# Designing a minibinder for the strands and loops of MobB

How can a small protein satisfy exposed backbone groups, cover nonpolar side chains and accommodate a loop rich in histidines and acids, all at one site? That is the problem posed by bacterial MobB, molybdopterin-guanine dinucleotide biosynthesis protein B.

Target sequence: MTPIQIIGHAGCGKTTLIVDLVKELTKRQISVGTLKHSAHAHELDKPGKDSYRHRKAGACPAAMMTEEMAAVYLPRNHTNTPDQLIKTYFKQTDIILIEGWISGPYDKIELWREVVKRMPLFPDLKRVKALVTDDALPSRVVQDAGSNEIDCLKRSDVEGLADFVMGLTNG

Starting binder, 77 residues: SNDEVFSIQLGDRKIVIIVREDGSIVIYVNVPAKVNELTDDEIKAEMRRILKMIGIEPESLEVERSEDPKTVFVTVR

Modelled complex:
Amino acid sequence: MTPIQIIGHAGCGKTTLIVDLVKELTKRQISVGTLKHSAHAHELDKPGKDSYRHRKAGACPAAMMTEEMAAVYLPRNHTNTPDQLIKTYFKQTDIILIEGWISGPYDKIELWREVVKRMPLFPDLKRVKALVTDDALPSRVVQDAGSNEIDCLKRSDVEGLADFVMGLTNG
Amino acid sequence: SNDEVFSIQLGDRKIVIIVREDGSIVIYVNVPAKVNELTDDEIKAEMRRILKMIGIEPESLEVERSEDPKTVFVTVR
């Protein structure tokens, strides 16, 4: 299983690129999972008072099942990290495309668009392998990509992007 | 809030992992049917599948029904 992060500024089209890659890789019979990271999460659910009571009663982990959803509450410890949970869930998947998670430990592909009016992220990040855009690249960005051994690829070339992604799997 | 959210979709399975500021984790998983339509044994079987998917193999599960028919609590040991 190879995790690959799709990063870029808000509004650059990360979700659409992931959808296009999932379609192309699936046509190639590649098992693909996806994951999205949010750095400033809303509290989607606050722990209910009842869930805290069940934890206090000595259950660990505690669980709750509602209409069409289950919730599992895990206390802080070193064996239940997000990385370990992701690896466990996706261990049968060939590739995981991760939307965002700039602080994550995996290979990254940056999607960039001139319209977002911000410079690419890659000079300040480790493990960025490609910069993806159909827009014209400023000469400084091309120089920086070359200095960081980053491939510049076309957003419109979905088959070429899928080839690149497959190359990262060391397959 | 400083919570981090990981949203996972694979086929019909949706998993949301929330890492709380204190380091505790909440995992939400969709289930195939409403809890008021399941027996206690069916609830335990589904919970074992969910727990196994996240690397937990409990020795026993105990189901506790609440006054809210939409909610079931499961003690994991």

All structures and outcomes here are computed predictions about the interface, untested by experiment. Mutations are always in the binder, and each mutant is built from and compared with the reference, the best design so far.

## 1. Ile27 to Val

Ile27 pairs its backbone with target Val72. What does shortening it to Val do?

Result: Predicted stability is about the same, and the reference stays. The pairing persists, as expected for a bond that does not involve the side chain.

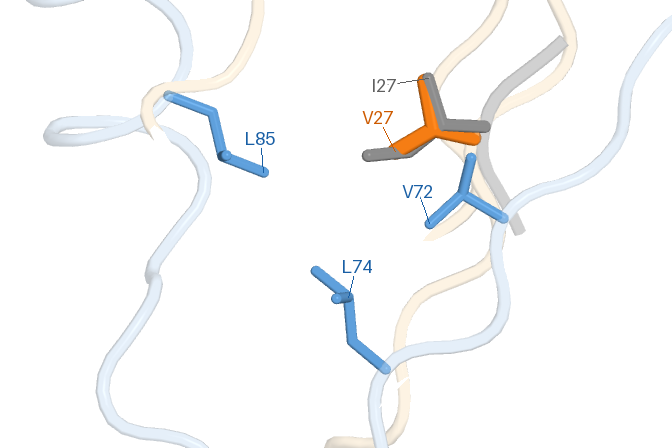
Ile27 to Val, with the old side chain gray, the new one orange and target Val72, Leu74 and Leu85 blue. Each close-up shows one of several predicted models, with close polar atoms joined by dashes; a bond that most other predictions lack is treated as absent in the text.

## 2. Asn30 to Glu

Asn30 only grazes target Glu68 and Met69. Does a negative charge here matter?

Result: The mutation is predicted to be neutral and is not kept. Glu30 grazes the same residues, probably too lightly for its charge to count.

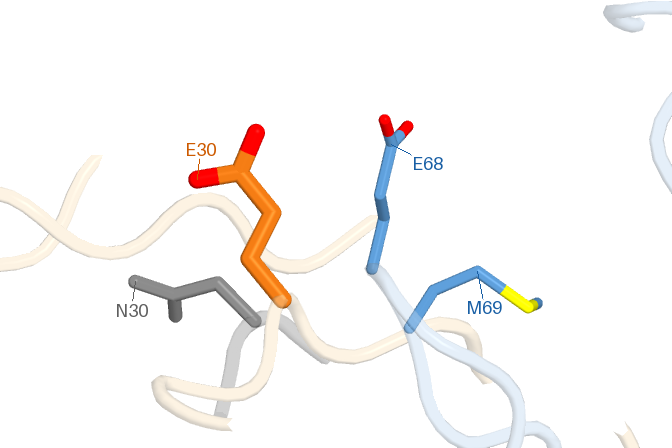
Asn30 to Glu beside target Glu68 and Met69.

## 3. Val31 to Ile and Lys70 to Arg

Val31 rests against target Met65, Glu68 and Met69, while Lys70 forms a salt bridge with target Glu67. What follows from these conservative swaps?

Result: Predicted stability hardly moves, so neither is kept. Those contacts survive, and Arg70 adds a backbone hydrogen bond to target Thr66 without evident benefit.

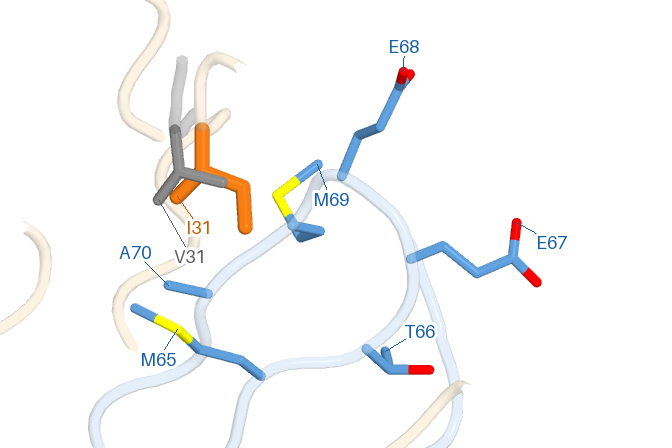
Val31 to Ile near target Met65, Glu68 and Met69.

## 4. Phe6 to Ile and Thr75 to Ile

Phe6 sits among target Leu35, His37, Pro82 and Trp101, whereas Thr75 makes no lasting contact. How does Ile fare at both positions?

Result: The pair is predicted to destabilize the complex and is dropped. Ile6 no longer reaches target His37 or Pro82. Losing the broad aromatic ring is the likely cause, though the mutations are not tested separately.

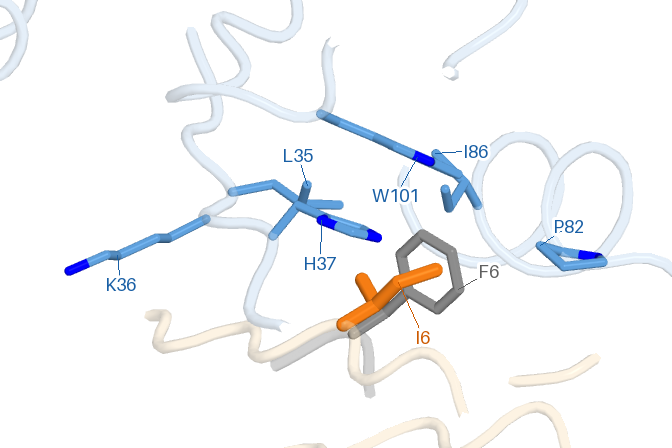
Phe6 to Ile among target Leu35, His37, Pro82 and Trp101.

## 5. Val5 to Tyr and Pro32 to Lys

Val5, in the first strand, pairs with target Ser38 and touches Ala41. The binder's loop residue Pro32 has no steady partner. What do Tyr and Lys bring?

Result: Together they are predicted to stabilize the complex, and this mutant becomes the reference. Tyr5 spreads across target Ser38 through His42 and reaches Asp45, while Lys32 only brushes target Glu67. The ring's wider coverage plausibly helps, although Lys32 may contribute.

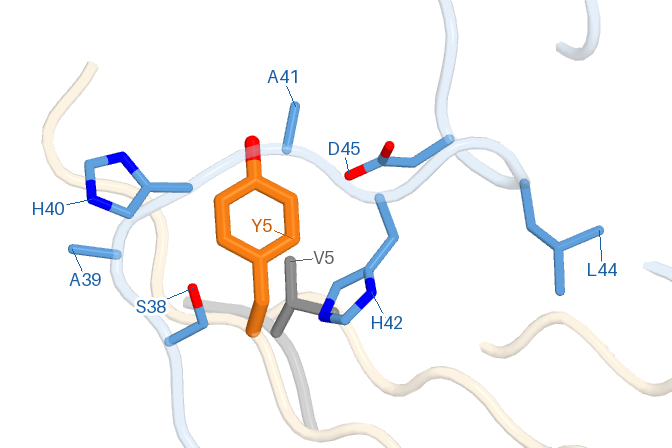
Val5 to Tyr beside target Ser38 through His42 and Asp45.

## 6. Glu4 to Lys and Met47 to Gln

Glu4 hydrogen-bonds to target His37, and Met47, in the helix, lies against target Ala63 and Met65. What if the first reverses charge and the second turns polar?

Result: A large destabilization is predicted, and the mutant is discarded. It cannot be placed reliably on the target, so its contacts are unknown. Disrupting either the hydrogen bond or the nonpolar patch could be responsible.

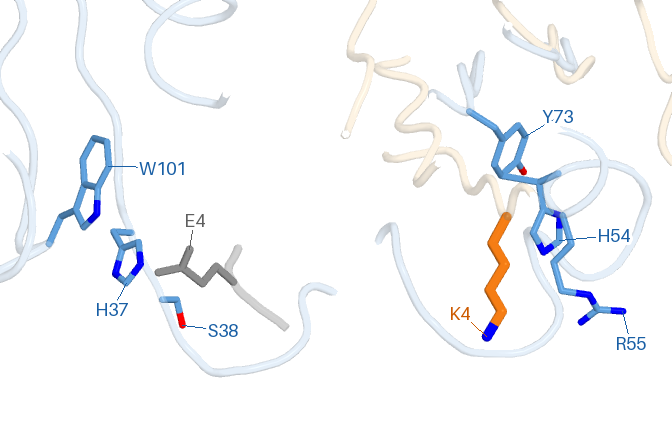
Glu4 to Lys, overlaid on the reference pose, near target His37, His54 and Arg55.

## 7. Asp22 to Glu and Ile25 to Asp

Asp22 skims target Arg76. Ile25 pairs with target Leu74 and contacts Leu74, Asn80 and Leu85. How are these acidic replacements received?

Result: They are predicted to destabilize the complex severely and are not kept. No dependable binding arrangement emerges. Burying the Asp25 charge against leucines seems costlier than lengthening residue 22, but neither is isolated.

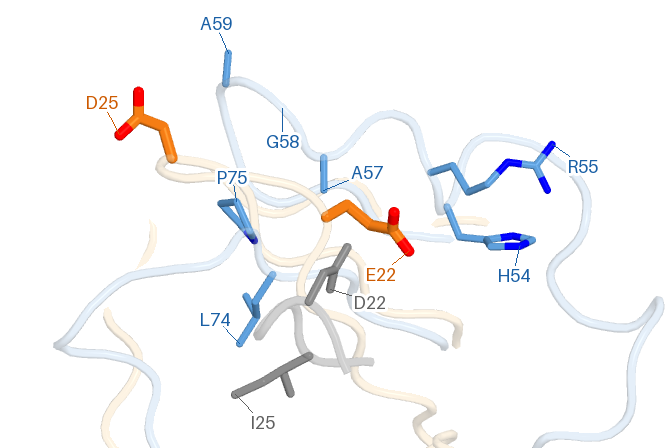
Ile25 to Asp and Asp22 to Glu, overlaid on the reference pose, with target His54, Arg55, Leu74 and Pro75.

## 8. Ile27 to Val

Ile27 still pairs with target Val72, but the reference now carries Tyr5 and Lys32. What does Val do in this setting?

Result: This time it is predicted to stabilize the complex, and Val27 joins the reference. Its pairing is unchanged, while binder Ile25 gains contact with target Thr81 and binder Ser24 loses target Pro75. These small shifts do not clearly explain the gain.

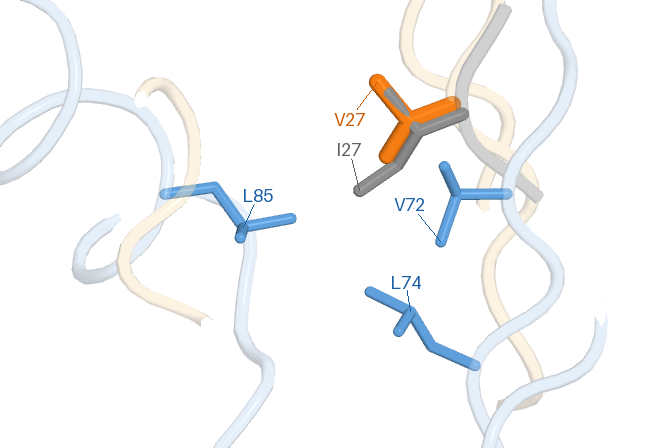
Ile27 to Val with target Val72, Leu74 and Leu85.

## 9. Tyr5 to Val and Asn30 to Glu

Tyr5 covers target Ser38 through His42, and Asn30 lies at the fringe of target Glu68 and Met69. What happens with Val and Glu in their places?

Result: The prediction is a destabilized complex, so the reference stands. Val5 keeps its backbone pairing but covers only target His40 and Ala41. Since Glu30 alone is neutral in mutant 2, the missing ring is the likelier cause.

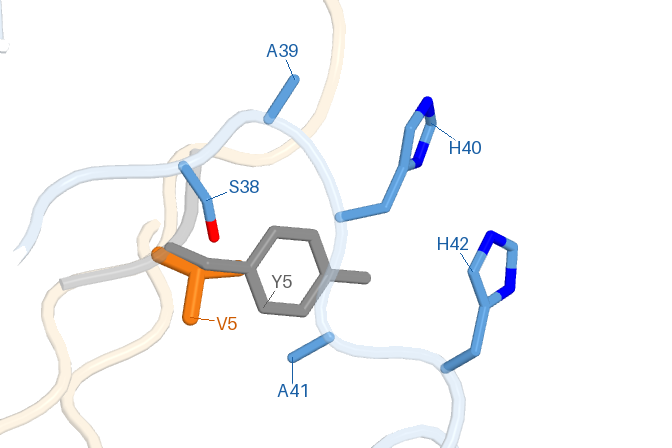
Tyr5 to Val along target Ser38 through His42.

## 10. Lys70 to Leu

Lys70 now leans on target Glu67 without a salt bridge. Does removing its charge matter?

Result: No appreciable change is predicted, and Lys70 stays. Leu touches the same residue, suggesting that the charge is dispensable here.

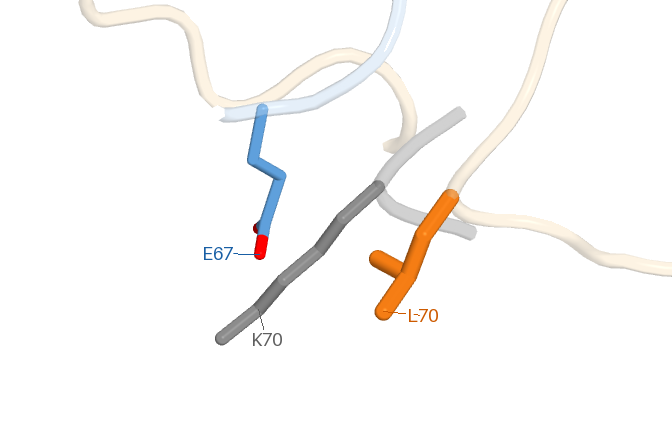
Lys70 to Leu beside target Glu67.

## 11. Asp3 to Leu and Val27 to Trp

Asp3 just reaches target Ala39, and Val27 pairs with target Val72. What do larger, hydrophobic side chains do?

Result: This mutant is predicted to destabilize the complex greatly and is set aside. Its position on the target is uncertain. Trp27 may crowd the paired strands, though Leu3 could share the blame.

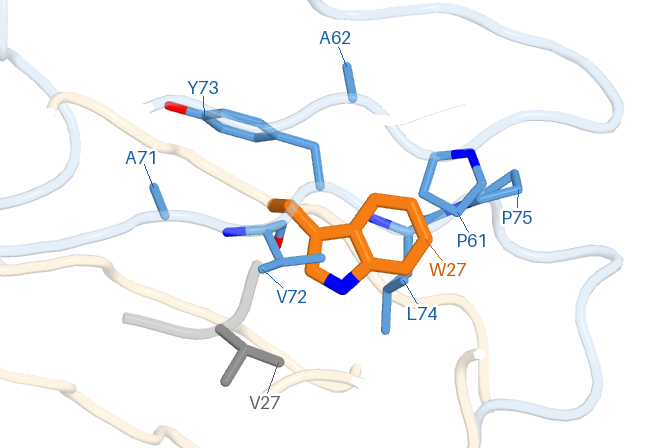
Val27 to Trp, overlaid on the reference pose, near target Pro61, Val72 and Leu74.

## 12. Phe73 to Ser

Phe73, in the last strand, lies against target Met64. How does a small polar residue compare?

Result: Ser is predicted to destabilize the complex, so Phe remains. Ser73 makes only glancing contact with target Ala63 and Met64, probably leaving the methionine poorly covered.

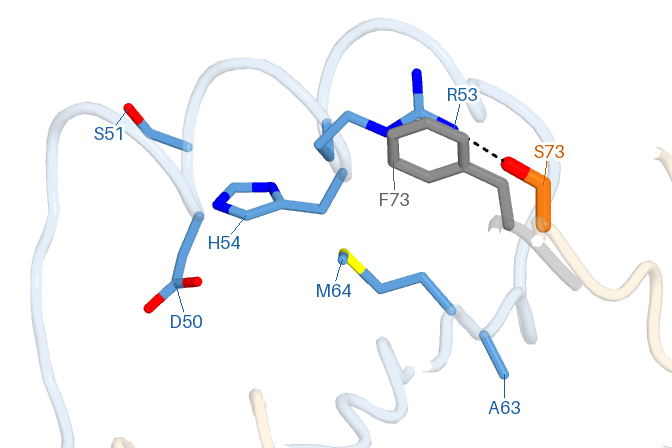
Phe73 to Ser near target His54, Ala63 and Met64.

## 13. Val27 to Ile and Val35 to Asp

Val27 pairs with target Val72, while Val35, in a loop, touches target Met65, Thr66 and Glu67. What comes of restoring Ile and adding an acid?

Result: Strong destabilization is predicted, and both are dropped. Ile27 adds contact with target Leu85, but Asp35 has no steady partner, perhaps because target Glu67 repels it. Undoing the change from mutant 8 probably costs something too.

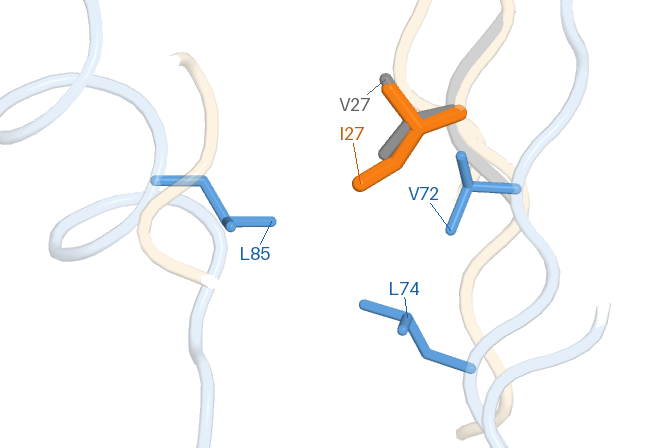
Val27 to Ile with target Val72, Leu74 and Leu85.

## 14. Ser24 to Phe and Val72 to Asn

Ser24 brushes target Leu74 and Arg76. Binder Val72 both pairs with and rests against target Met65. What if one gains a ring and the other an amide?

Result: The combination is predicted to destabilize the complex and is not adopted. Phe24 makes only light contacts, and its neighbour Ile25 shifts its packing from target Leu74 to Arg76. Asn72 keeps the backbone bond but loses the packing on target Met65. Either change could account for the loss.

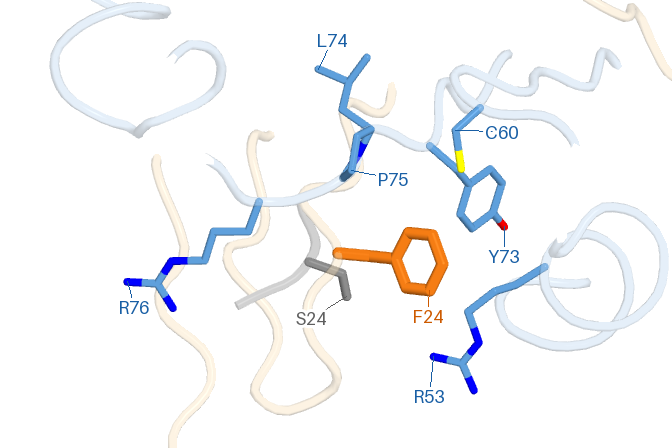
Ser24 to Phe near target Cys60, Leu74, Pro75 and Arg76.

## 15. Ser7 to Asn and Gly23 to Ser

Ser7 pairs with target Lys36, and Gly23 scarcely meets target Arg76. What do slightly larger polar residues do?

Result: The pair is predicted to stabilize the complex, giving a new reference. Asn7 keeps the pairing and adds a side-chain hydrogen bond to the backbone of target Lys36, while Ser23 settles against target Arg76. Either or both may help.

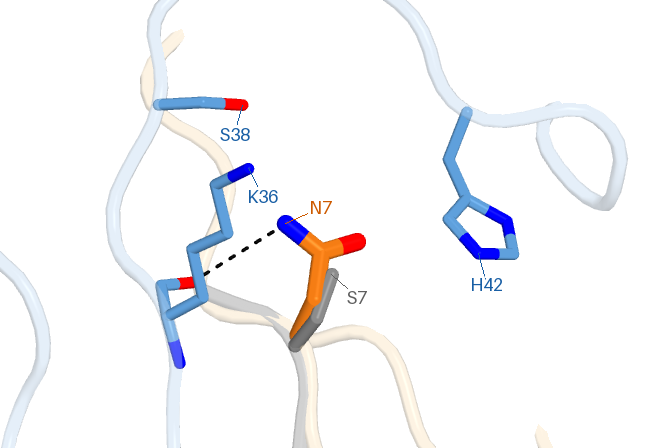
Ser7 to Asn with target Lys36, Ser38 and His42.

## 16. Tyr5 to Ile

Tyr5 now covers target Ser38 through Ala41 and also touches and hydrogen-bonds to target Asp45. How does Ile compare?

Result: This single mutation is predicted to destabilize the complex sharply, so Tyr stays. Ile5 loses target Ala39 and Asp45, and binder Lys14 loses its salt bridge with target Glu43. As with Val, a branched aliphatic side chain seems unable to replace the ring and its hydroxyl.

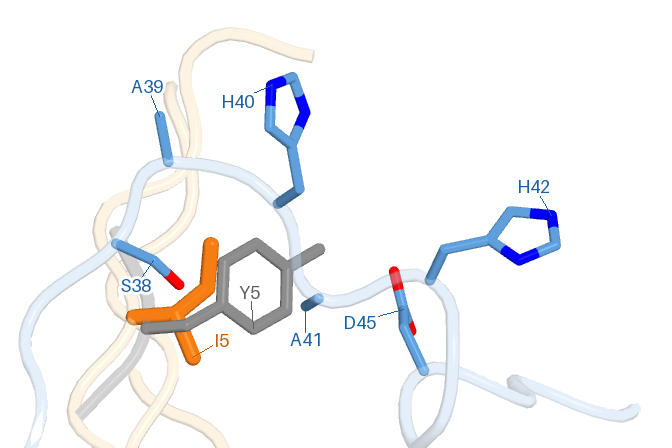
Tyr5 to Ile beside target Ser38 through His42 and Asp45.

## What the predictions favor

The best design is mutant 15, which carries Val5 to Tyr, Ser7 to Asn, Gly23 to Ser, Ile27 to Val and Pro32 to Lys. It is predicted to form a far more stable complex than the starting binder.

Final sequence: SNDEYFNIQLGDRKIVIIVREDSSIVVYVNVKAKVNELTDDEIKAEMRRILKMIGIEPESLEVERSEDPKTVFVTVR

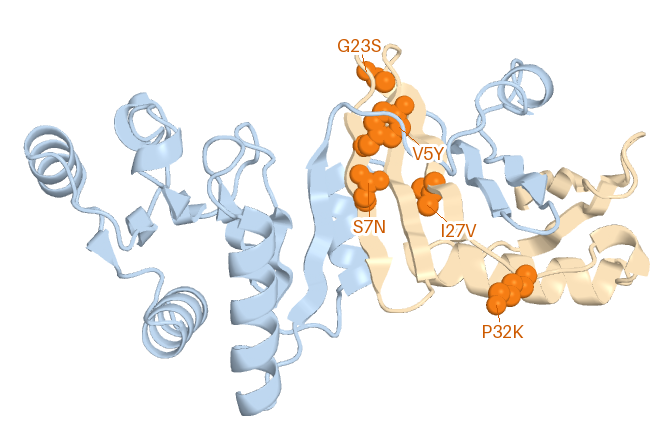
The final complex, with the target pale blue, the binder pale orange and side chains that differ from the start as orange spheres.

The modelled interface rests on backbone pairing: binder positions 5 and 7 with target Ser38 and Lys36, positions 25, 27 and 29 with target Leu74, Val72 and Ala70, and positions 72, 74 and 76 with target Met65, Ala63 and Pro61.

On this frame, single mutations most clearly favor binder Tyr5 across the target's polar loop, Phe73 over target Met64 and, once Tyr5 and Lys32 are present, compact Val27. Paired mutations suggest keeping aromatic Phe6, acidic Glu4 and nonpolar Ile25, Val35, Met47 and Val72 in the binder, along with small polar Asn7 and Ser23. Binder positions 30, 31 and 70 tolerate the swaps tried.

The predictions argue against removing the binder's rings at 5, 73 and probably 6. Less certainly, they discourage great bulk at 27 and charged or polar side chains where the binder covers the target's leucines and methionines.